Scientist: The target is the putative methyltransferase YcgJ from Planctomycetaceae, and the binder is an 88-residue minibinder.

Target sequence: MSKDLFRGTVPYYSRYRVPYPEPLLAKIRTKSALSGQGSLLDLGCGTGEIALRMAPFFRDVTAVDIDPEMLAAAEQKAQKRGIETIQWLNQSAEQFSADTDSFELVTIGAAFHWMDRRTIAERVREWLQPGKPLVVLGYTSIWSGTADWLPLVQTVIKKWLGEKRRAGSGEFPDAIDPHELVLTKSGYTLDEFEYQHPHTWTLDELIGNLYSTSFASPAVLGDKQSAFEADLRKTLLDYNSSGTYQEEMTFYALIATPY

Starting binder: MHWDLFELKVDKEEAEEIEEILEKFFEEKKEESEEIKKYYGLMLVVNGNKLWVQLYTESYNEELFEKLEDEIFDIAKSKLKELKRRKQ

Predicted complex (target, then binder):
């Protein structure tokens, strides 16, 4: 199920996902009080953004993802850049296991909602060195953003794919407990940080970003992809003929420390 | 937001000299370009026997970013090669 959610997204994920702002990552590093000699675990590493950007601050990195195409892309990025401190593991987060006190930091970027969150949060407590955090990162989705043009995008998505968000070949699960509640129920105290970042989308970037998602990927759209894209381009160009669309993106980090 | 990074194997003296020349270069670029001054960052991290070099920006222009990254990489590699020769 989770592997099917991202079928056909790897080219778009690598090219069109908006990276985390450096101030957000800097805050995480400061709050984690990194020694430079510890180990990082990145669960759901995707094409390696967090693993690669955080590698300088660790002796070694373990990066885990269920999708072998994501890992192949990530490993290629590392190889081209001479980066040798990252071990890439093709496993689910639920399959992964480590010894107690193994990691100075555990990160989960834009992937926690696809995991068995309670089980993962409980296991990570045992793997973390004393006083060191699990950090869940993400950004507010197109469904909760506030820019004037986002309702137009939402309307087009609903027109072609229905009222419920989709996850791969199935419907996206109904609303569940917020990440914050799952983490606090799993024995963590939270320090929450948000960073708002202005971003200007071109049509190509916006559509590519949508194709990198589990709810509007080429696999989900199927035969409808060309007609969906044409409708979306027309809708957005009718709104703003310059073909650019501004948004205040909200990125967040949930810095969870075991108690 | 866009970023890229690379690492070099270095000793402490090599890292310090490469950091100095890259910082100087980047400051000169910021004086030449308001876009670089306003939106670009260069992060240099020494950890053990490695120097990590990250270029990032909040305002991505592919041509500008890749040109700047290529220049940074070439300067760092050329300086490292010079420093390795001094030790032979």
């Amino acid at each position: 199920m989770s592997k099917d959610l991202f079928r056909g997204t790897v080219p778009y994920y690598s090219r069109y996902r908006v990276p985390y702002p450096e101030p957000l990552l800097a805050k995480i590093r400061t709050k984690s009080a990194l020694s430079g000699q510890g180990s990082l675990l990145d669960l759901g590493c995707g094409t390696g953004e967090i693993a690669l950007r955080m590698a300088p601050f660790f002796r070694d990195v373990t990066a885990v993802d269920i999708d072998p195409e994501m890992l192949a892309a990530a490993e290629q990025k590392a190889q081209k850049r001479g980066i040798e401190t990252i071990q890439w593991l093709n496993q689910s987060a639920e399959q992964f296991s480590a010894d107690t006190d193994s990691f100075e930091l555990v990160t989960i970027g834009a992937a926690f909602h696809w995991m068995d969150r309670r089980t993962i949060a409980e296991r990570v407590r045992e793997w973390l060195q004393p006083g060191k955090p699990l950090v869940v990162l993400g950004y507010t989705s197109i469904w909760s953003g506030t820019a004037d043009w986002l309702p137009l995008v939402q309307t087009v998505i609903k027109k072609w794919l229905g009222e419920k968000r989709r996850a791969g070949s199935g419907e996206f699960p109904d609303a569940i407990d917020p990440h914050e509640l799952v983490l606090t129920k799993s024995g963590y105290t939270l320090d929450e940080f948000e960073y708002q970042h202005p971003h200007t989308w071109t049509l190509d970037e916006l559509i590519g970003n949508l194709y990198s998602t589990s709810f509007a990927s080429p696999a989900v759209l199927g035969d409808k992809q060309s007609a969906f894209e044409a409708d979306l381009r027309k809708t957005l160009l009718d709104y703003n003929s310059s073909g650019t669309y501004q948004e205040e993106m909200t990125f967040y980090a949930l810095i969870a420390t075991p108690y | 937001m866009h970023w890229d990074l690379f690492e070099l194997k270095v000793d402490k003296e090599e890292a310090e000299e490469i950091e100095e020349i890259l910082e100087k270069f980047f400051e000169e670029k910021k004086e030449e370009s308001e876009e670089i001054k306003k939106y670009y960052g260069l992060m240099l991290v020494v950890n053990g026997n490695k120097l990590w070099v990250q270029l990032y920006t909040e305002s991505y222009n592919e041509e500008l970013f890749e040109k700047l990254e290529d220049e940074i990489f070439d300067i760092a590699k050329s300086k490292l090669k010079e420093l390795k020769r001094r030790k032979q």

What is the site like?

Colleague: It is mostly loops and helices, mixing nonpolar and charged side chains, and the binder meets it mainly with three strands. All structures and outcomes here are computed, with no measurement behind them. Each variant is compared with the template, the best design so far.

Scientist: Binder Phe6, on the first strand, only grazes target Arg81. What does Phe6→Ser do?

Colleague: Predicted binding is far weaker, with no reliable pose. So slight a contact doesn't explain that; perhaps the ring supports the binder's own fold.

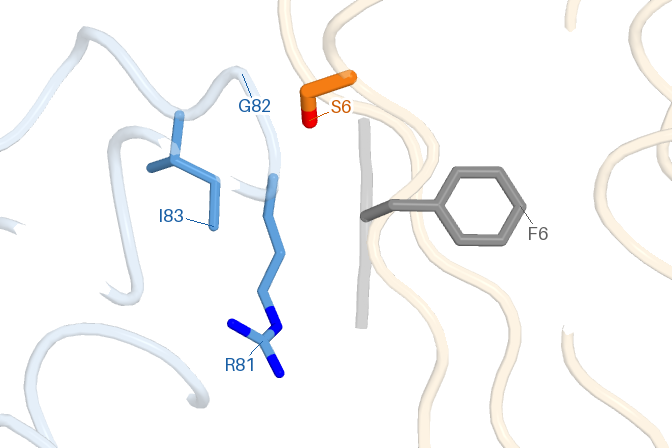
Phe6→Ser overlaid on the template's pose near target Arg81, Gly82 and Ile83, with the old side chain gray, the new one orange and target residues blue. Throughout, dashed lines are the polar contacts of just the one model drawn; a bond that most other predictions lack is treated as absent in the text.

Scientist: Binder Tyr56, on the third strand, rests against target Glu22, and Glu58, in a binder loop, against target His197. What about Tyr56→Gly with Glu58→Trp?

Colleague: The modelled interaction gets much weaker, and the binder's placement is uncertain. Glycine may loosen the strand, or tryptophan may crowd the loop.

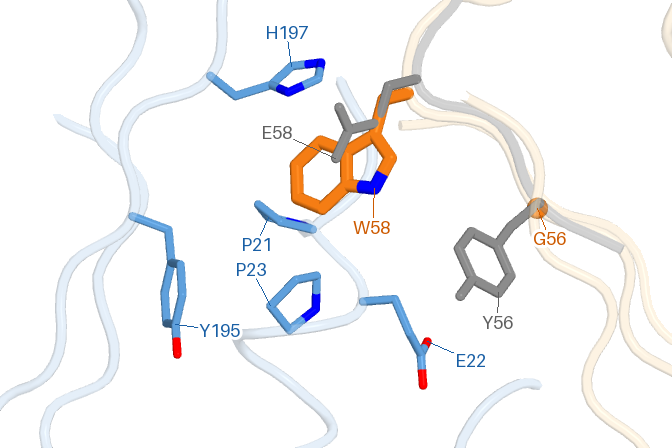
Tyr56→Gly and Glu58→Trp near target Glu22, Tyr195 and His197.

Scientist: And Met43→Leu with Tyr56→Lys? The methionine, on the second strand, touches target Phe57, while the tyrosine meets target Glu22.

Colleague: This pair makes predicted binding far weaker, leaving no dependable pose. Lysine could in principle pair with the glutamate, but lost packing at either position may matter more.

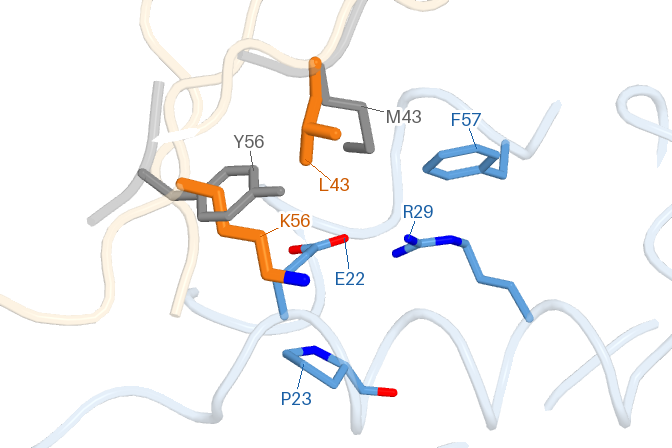
Met43→Leu and Tyr56→Lys on the template's pose, near target Glu22 and Phe57.

Scientist: Binder Met1 sits in a loop against target Pro19, Pro21 and Glu22. How does Met1→Phe fare?

Colleague: Predicted binding is about the same, so the template stays. The ring keeps those neighbours and adds target Tyr20 and Arg53, while binder Lys50 leaves target Thr85. Touching more residues need not mean a better fit.

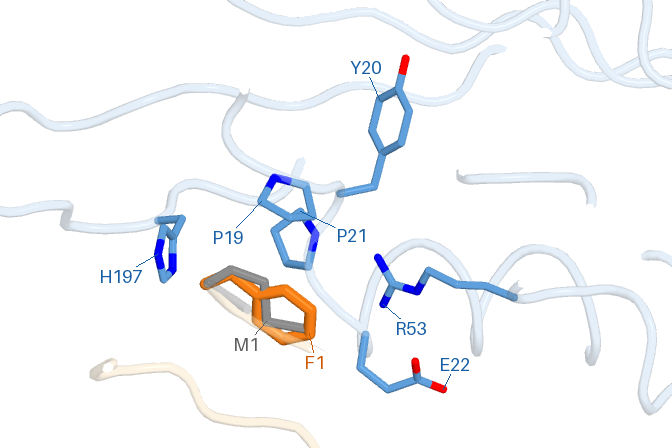
Met1→Phe beside target Pro19, Tyr20, Pro21, Glu22 and Arg53.

Scientist: On the first strand, binder Trp3 lies against target Pro19, Glu49, Leu52 and Arg53. What happens with Trp3→Asp?

Colleague: The modelled interaction gets far weaker, and no clear pose emerges. A short carboxylate probably cannot cover the surface that the broad indole does, and target Glu49 might repel it.

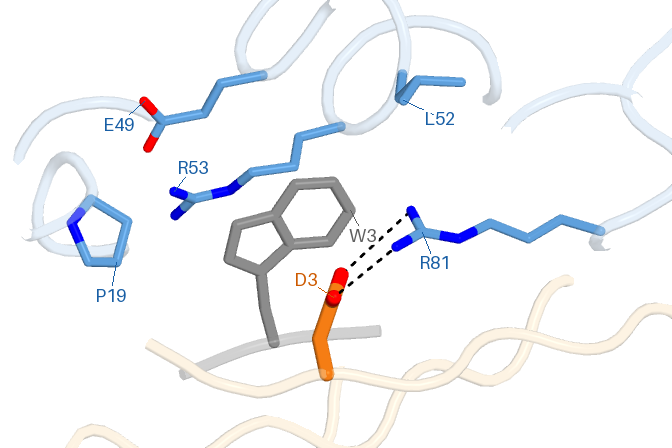
Trp3→Asp among target Pro19, Glu49, Leu52 and Arg53.

Scientist: Take Trp52→Leu with Tyr56→His, both on the third strand. The tryptophan covers target Ala55, Pro56 and Ile83; the tyrosine touches target Glu22.

Colleague: Predicted binding is much weaker, without a trustworthy placement. Both side chains shrink, which may leave gaps, but their effects can't be separated.

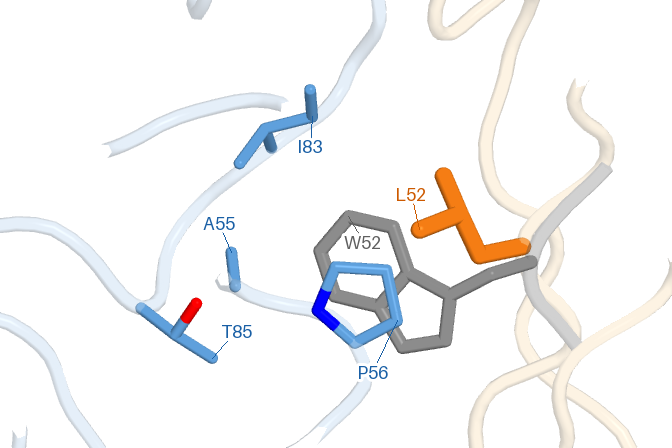
Trp52→Leu on the template's pose, beside target Ala55, Pro56 and Ile83.

Scientist: Suppose Met1→Phe, by target Pro19, Pro21 and Glu22, comes with Tyr56→Asp, also by Glu22?

Colleague: Then the modelled interaction gets far weaker and the pose is unresolved. Since Met1→Phe alone is neutral, the aspartate is the likely cause, replacing aromatic packing with a negative charge near a glutamate.

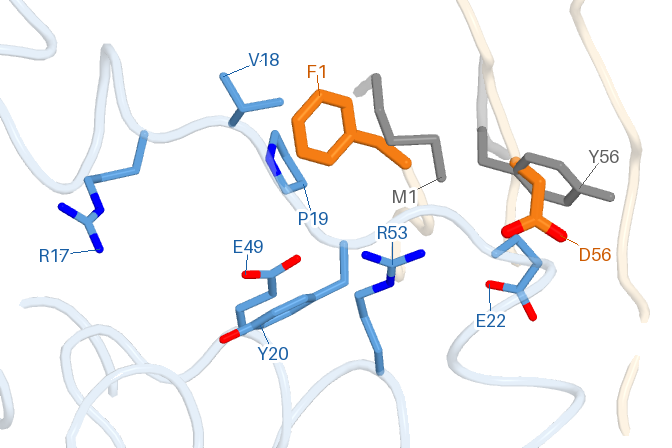
Met1→Phe and Tyr56→Asp on the template's pose, near target Pro19, Tyr20 and Glu22.

Scientist: What of Met1→Arg with Glu58→Pro? In the template, the methionine touches target Pro19, Pro21 and Glu22, and the glutamate touches target His197.

Colleague: Much weaker predicted binding follows, with no firm pose. Arginine's charge may suit the target's prolines poorly, or the new proline may distort the binder's loop.

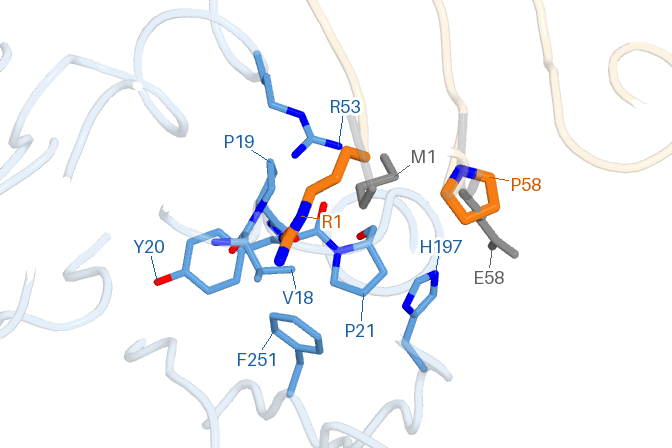
Met1→Arg and Glu58→Pro on the template's pose, near target Pro19, Pro21 and His197.

Scientist: Binder Met1 and Trp3 share target Pro19, and the tryptophan also reaches target Glu49, Leu52 and Arg53. How about Met1→Asp with Trp3→Glu?

Colleague: The modelled interaction gets much weaker, and the binder can't be placed reliably. That echoes Trp3→Asp and suggests acids substitute poorly for nonpolar packing here, though neither edit is isolated.

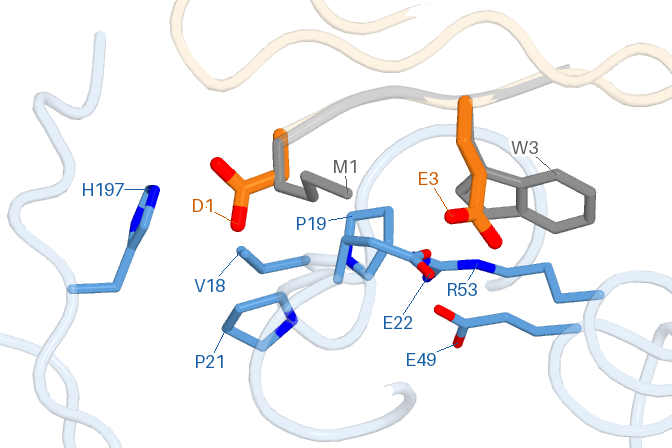
Met1→Asp and Trp3→Glu on the template's pose, near target Pro19, Glu22, Glu49 and Arg53.

Scientist: Binder Asn47, on the second strand, hydrogen-bonds to target Gln37 and the backbone of target Gly36, Pro56 and Phe58. What does Asn47→Trp give?

Colleague: Predicted binding is far weaker, with no convincing pose. A small amide both donates and accepts hydrogen bonds; the indole probably neither fits there nor reproduces that network.

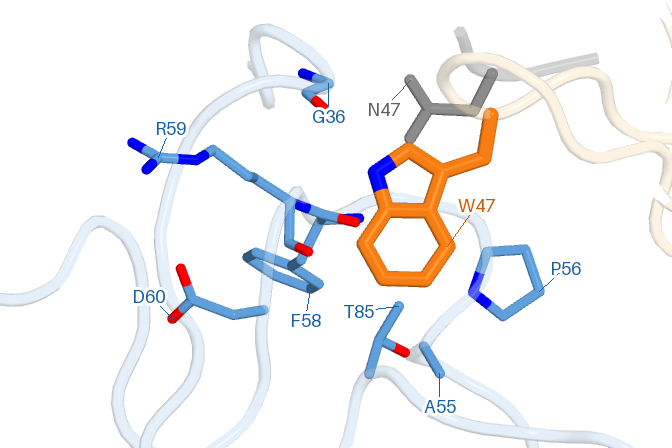
Asn47→Trp on the template's pose, near target Gly36, Pro56 and Phe58.

Scientist: Binder Leu5, on the first strand, nestles against target Leu52 and Ile83. And Leu5→Tyr?

Colleague: The modelled interaction gets weaker. Tyrosine keeps both neighbours, reaches target Arg81 and hydrogen-bonds to the backbone of Leu52. Binder Met43 and Gln54 gain contacts with target Glu22, while binder Lys50 loses target Thr85. The contacts alone don't explain the decline; the long, polar-tipped ring may sit awkwardly in this nonpolar spot.

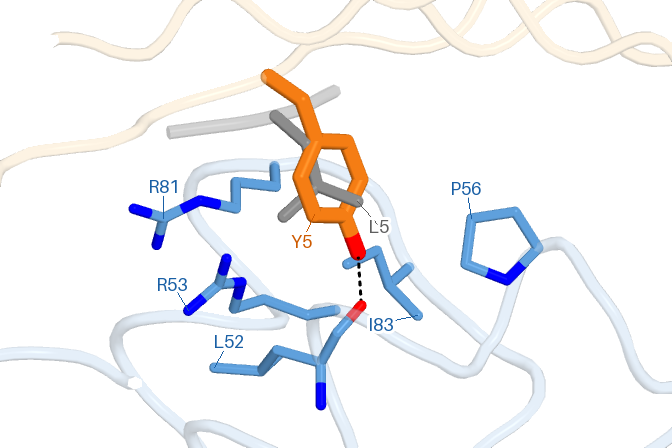
Leu5→Tyr beside target Leu52, Arg81 and Ile83.

Scientist: With the same leucine against target Leu52 and Ile83, what about Leu5→Ile?

Colleague: Predicted binding is far stronger, and this variant becomes the template. Isoleucine touches target Leu52 and Pro56. Binder Met1 trades target Glu22 for His197 and Phe251, and binder Phe6 settles against target Arg81. Beta-branched residues favor strands, so isoleucine may steady this one while fitting the surface better.

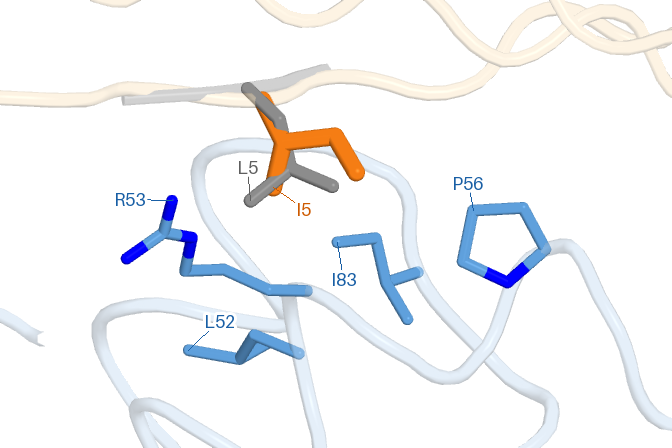
Leu5→Ile beside target Leu52, Pro56 and Ile83.

Scientist: On that template, binder Glu7, in the first strand, touches target Gly82 and Ile83 and makes a backbone-to-backbone hydrogen bond with target Arg81. Binder Trp52 covers target Ala55, Pro56 and Ile83. What do Glu7→Gln and Trp52→Phe do together?

Colleague: The modelled interaction gets stronger, so both join Ile5 in the template. Glutamine keeps the old contacts and adds a hydrogen bond to the backbone of target Gly82. Phenylalanine holds target Ala55 and Pro56 but releases Ile83, which binder Ile5 now touches. The gain could come from the new bond, the repacking or both.

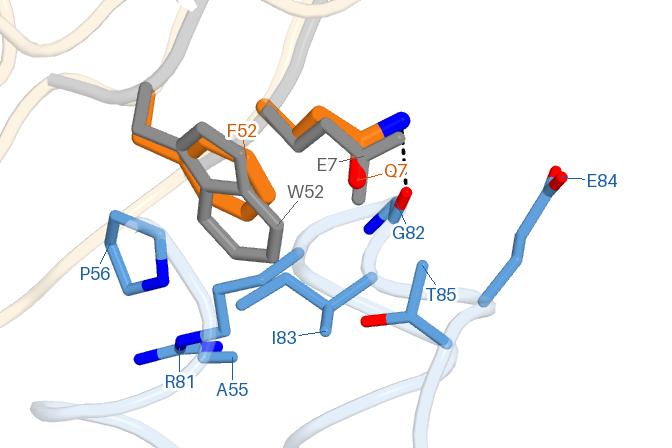
Glu7→Gln and Trp52→Phe near target Ala55, Pro56, Arg81, Gly82 and Ile83.

Scientist: Consider Trp3→Lys with Gln54→Trp. Binder Trp3 lies against target Pro19, Glu49, Leu52 and Arg53, and binder Gln54, on the third strand, hydrogen-bonds to that arginine.

Colleague: Predicted binding is far weaker, with no credible pose, so the template stands. As in the other variants at position 3, a charge replaces the indole, which probably costs packing. Added bulk and a lost hydrogen bond at position 54 may contribute.

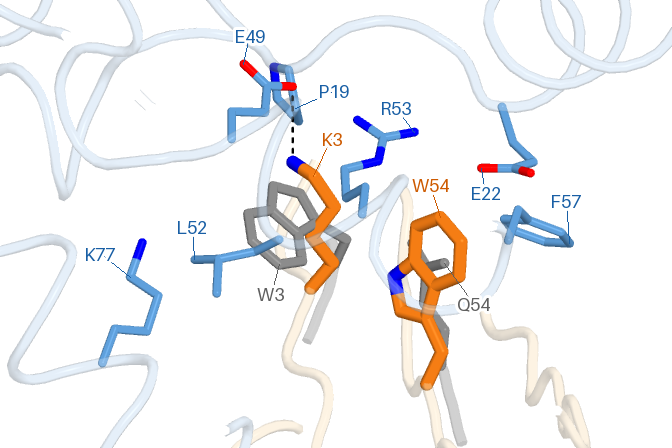
Trp3→Lys and Gln54→Trp near target Pro19, Glu49, Leu52 and Arg53.

Scientist: Which design is best overall?

Colleague: The one carrying Leu5→Ile, Glu7→Gln and Trp52→Phe. It has a confidently modelled interface and far stronger predicted binding than the start.

Its sequence: MHWDIFQLKVDKEEAEEIEEILEKFFEEKKEESEEIKKYYGLMLVVNGNKLFVQLYTESYNEELFEKLEDEIFDIAKSKLKELKRRKQ

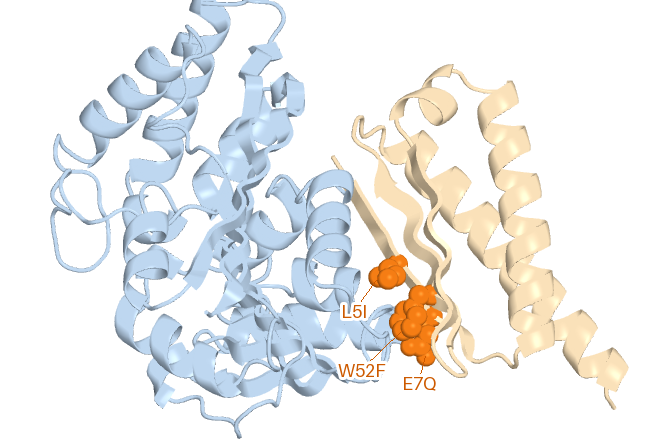
The final complex, with the target pale blue, the binder pale orange and side chains that differ from the start as orange spheres.

Scientist: So what does this target want from a binder?

Colleague: The predictions favor well-fitted nonpolar side chains bordered by hydrogen bonds to the target's backbone. That means the binder's broad Trp3 against target Pro19 and Leu52, its branched Ile5 against target Pro56 and Ile83, and its small amide Asn47 at the loops carrying target Gly36 and Phe58. Binder Gln7 and Phe52 are favored as a pair, and position 1 accepts methionine or phenylalanine. Binder Asp4 and Lys9 form salt bridges with target Arg81 and Glu84, though no variant tests them.

The predictions also favor keeping the binder's Phe6 and Tyr56 rings, although Tyr56 only ever changes alongside another residue. They argue against a charge at binder position 3, tyrosine at 5, serine at 6 and tryptophan at 47.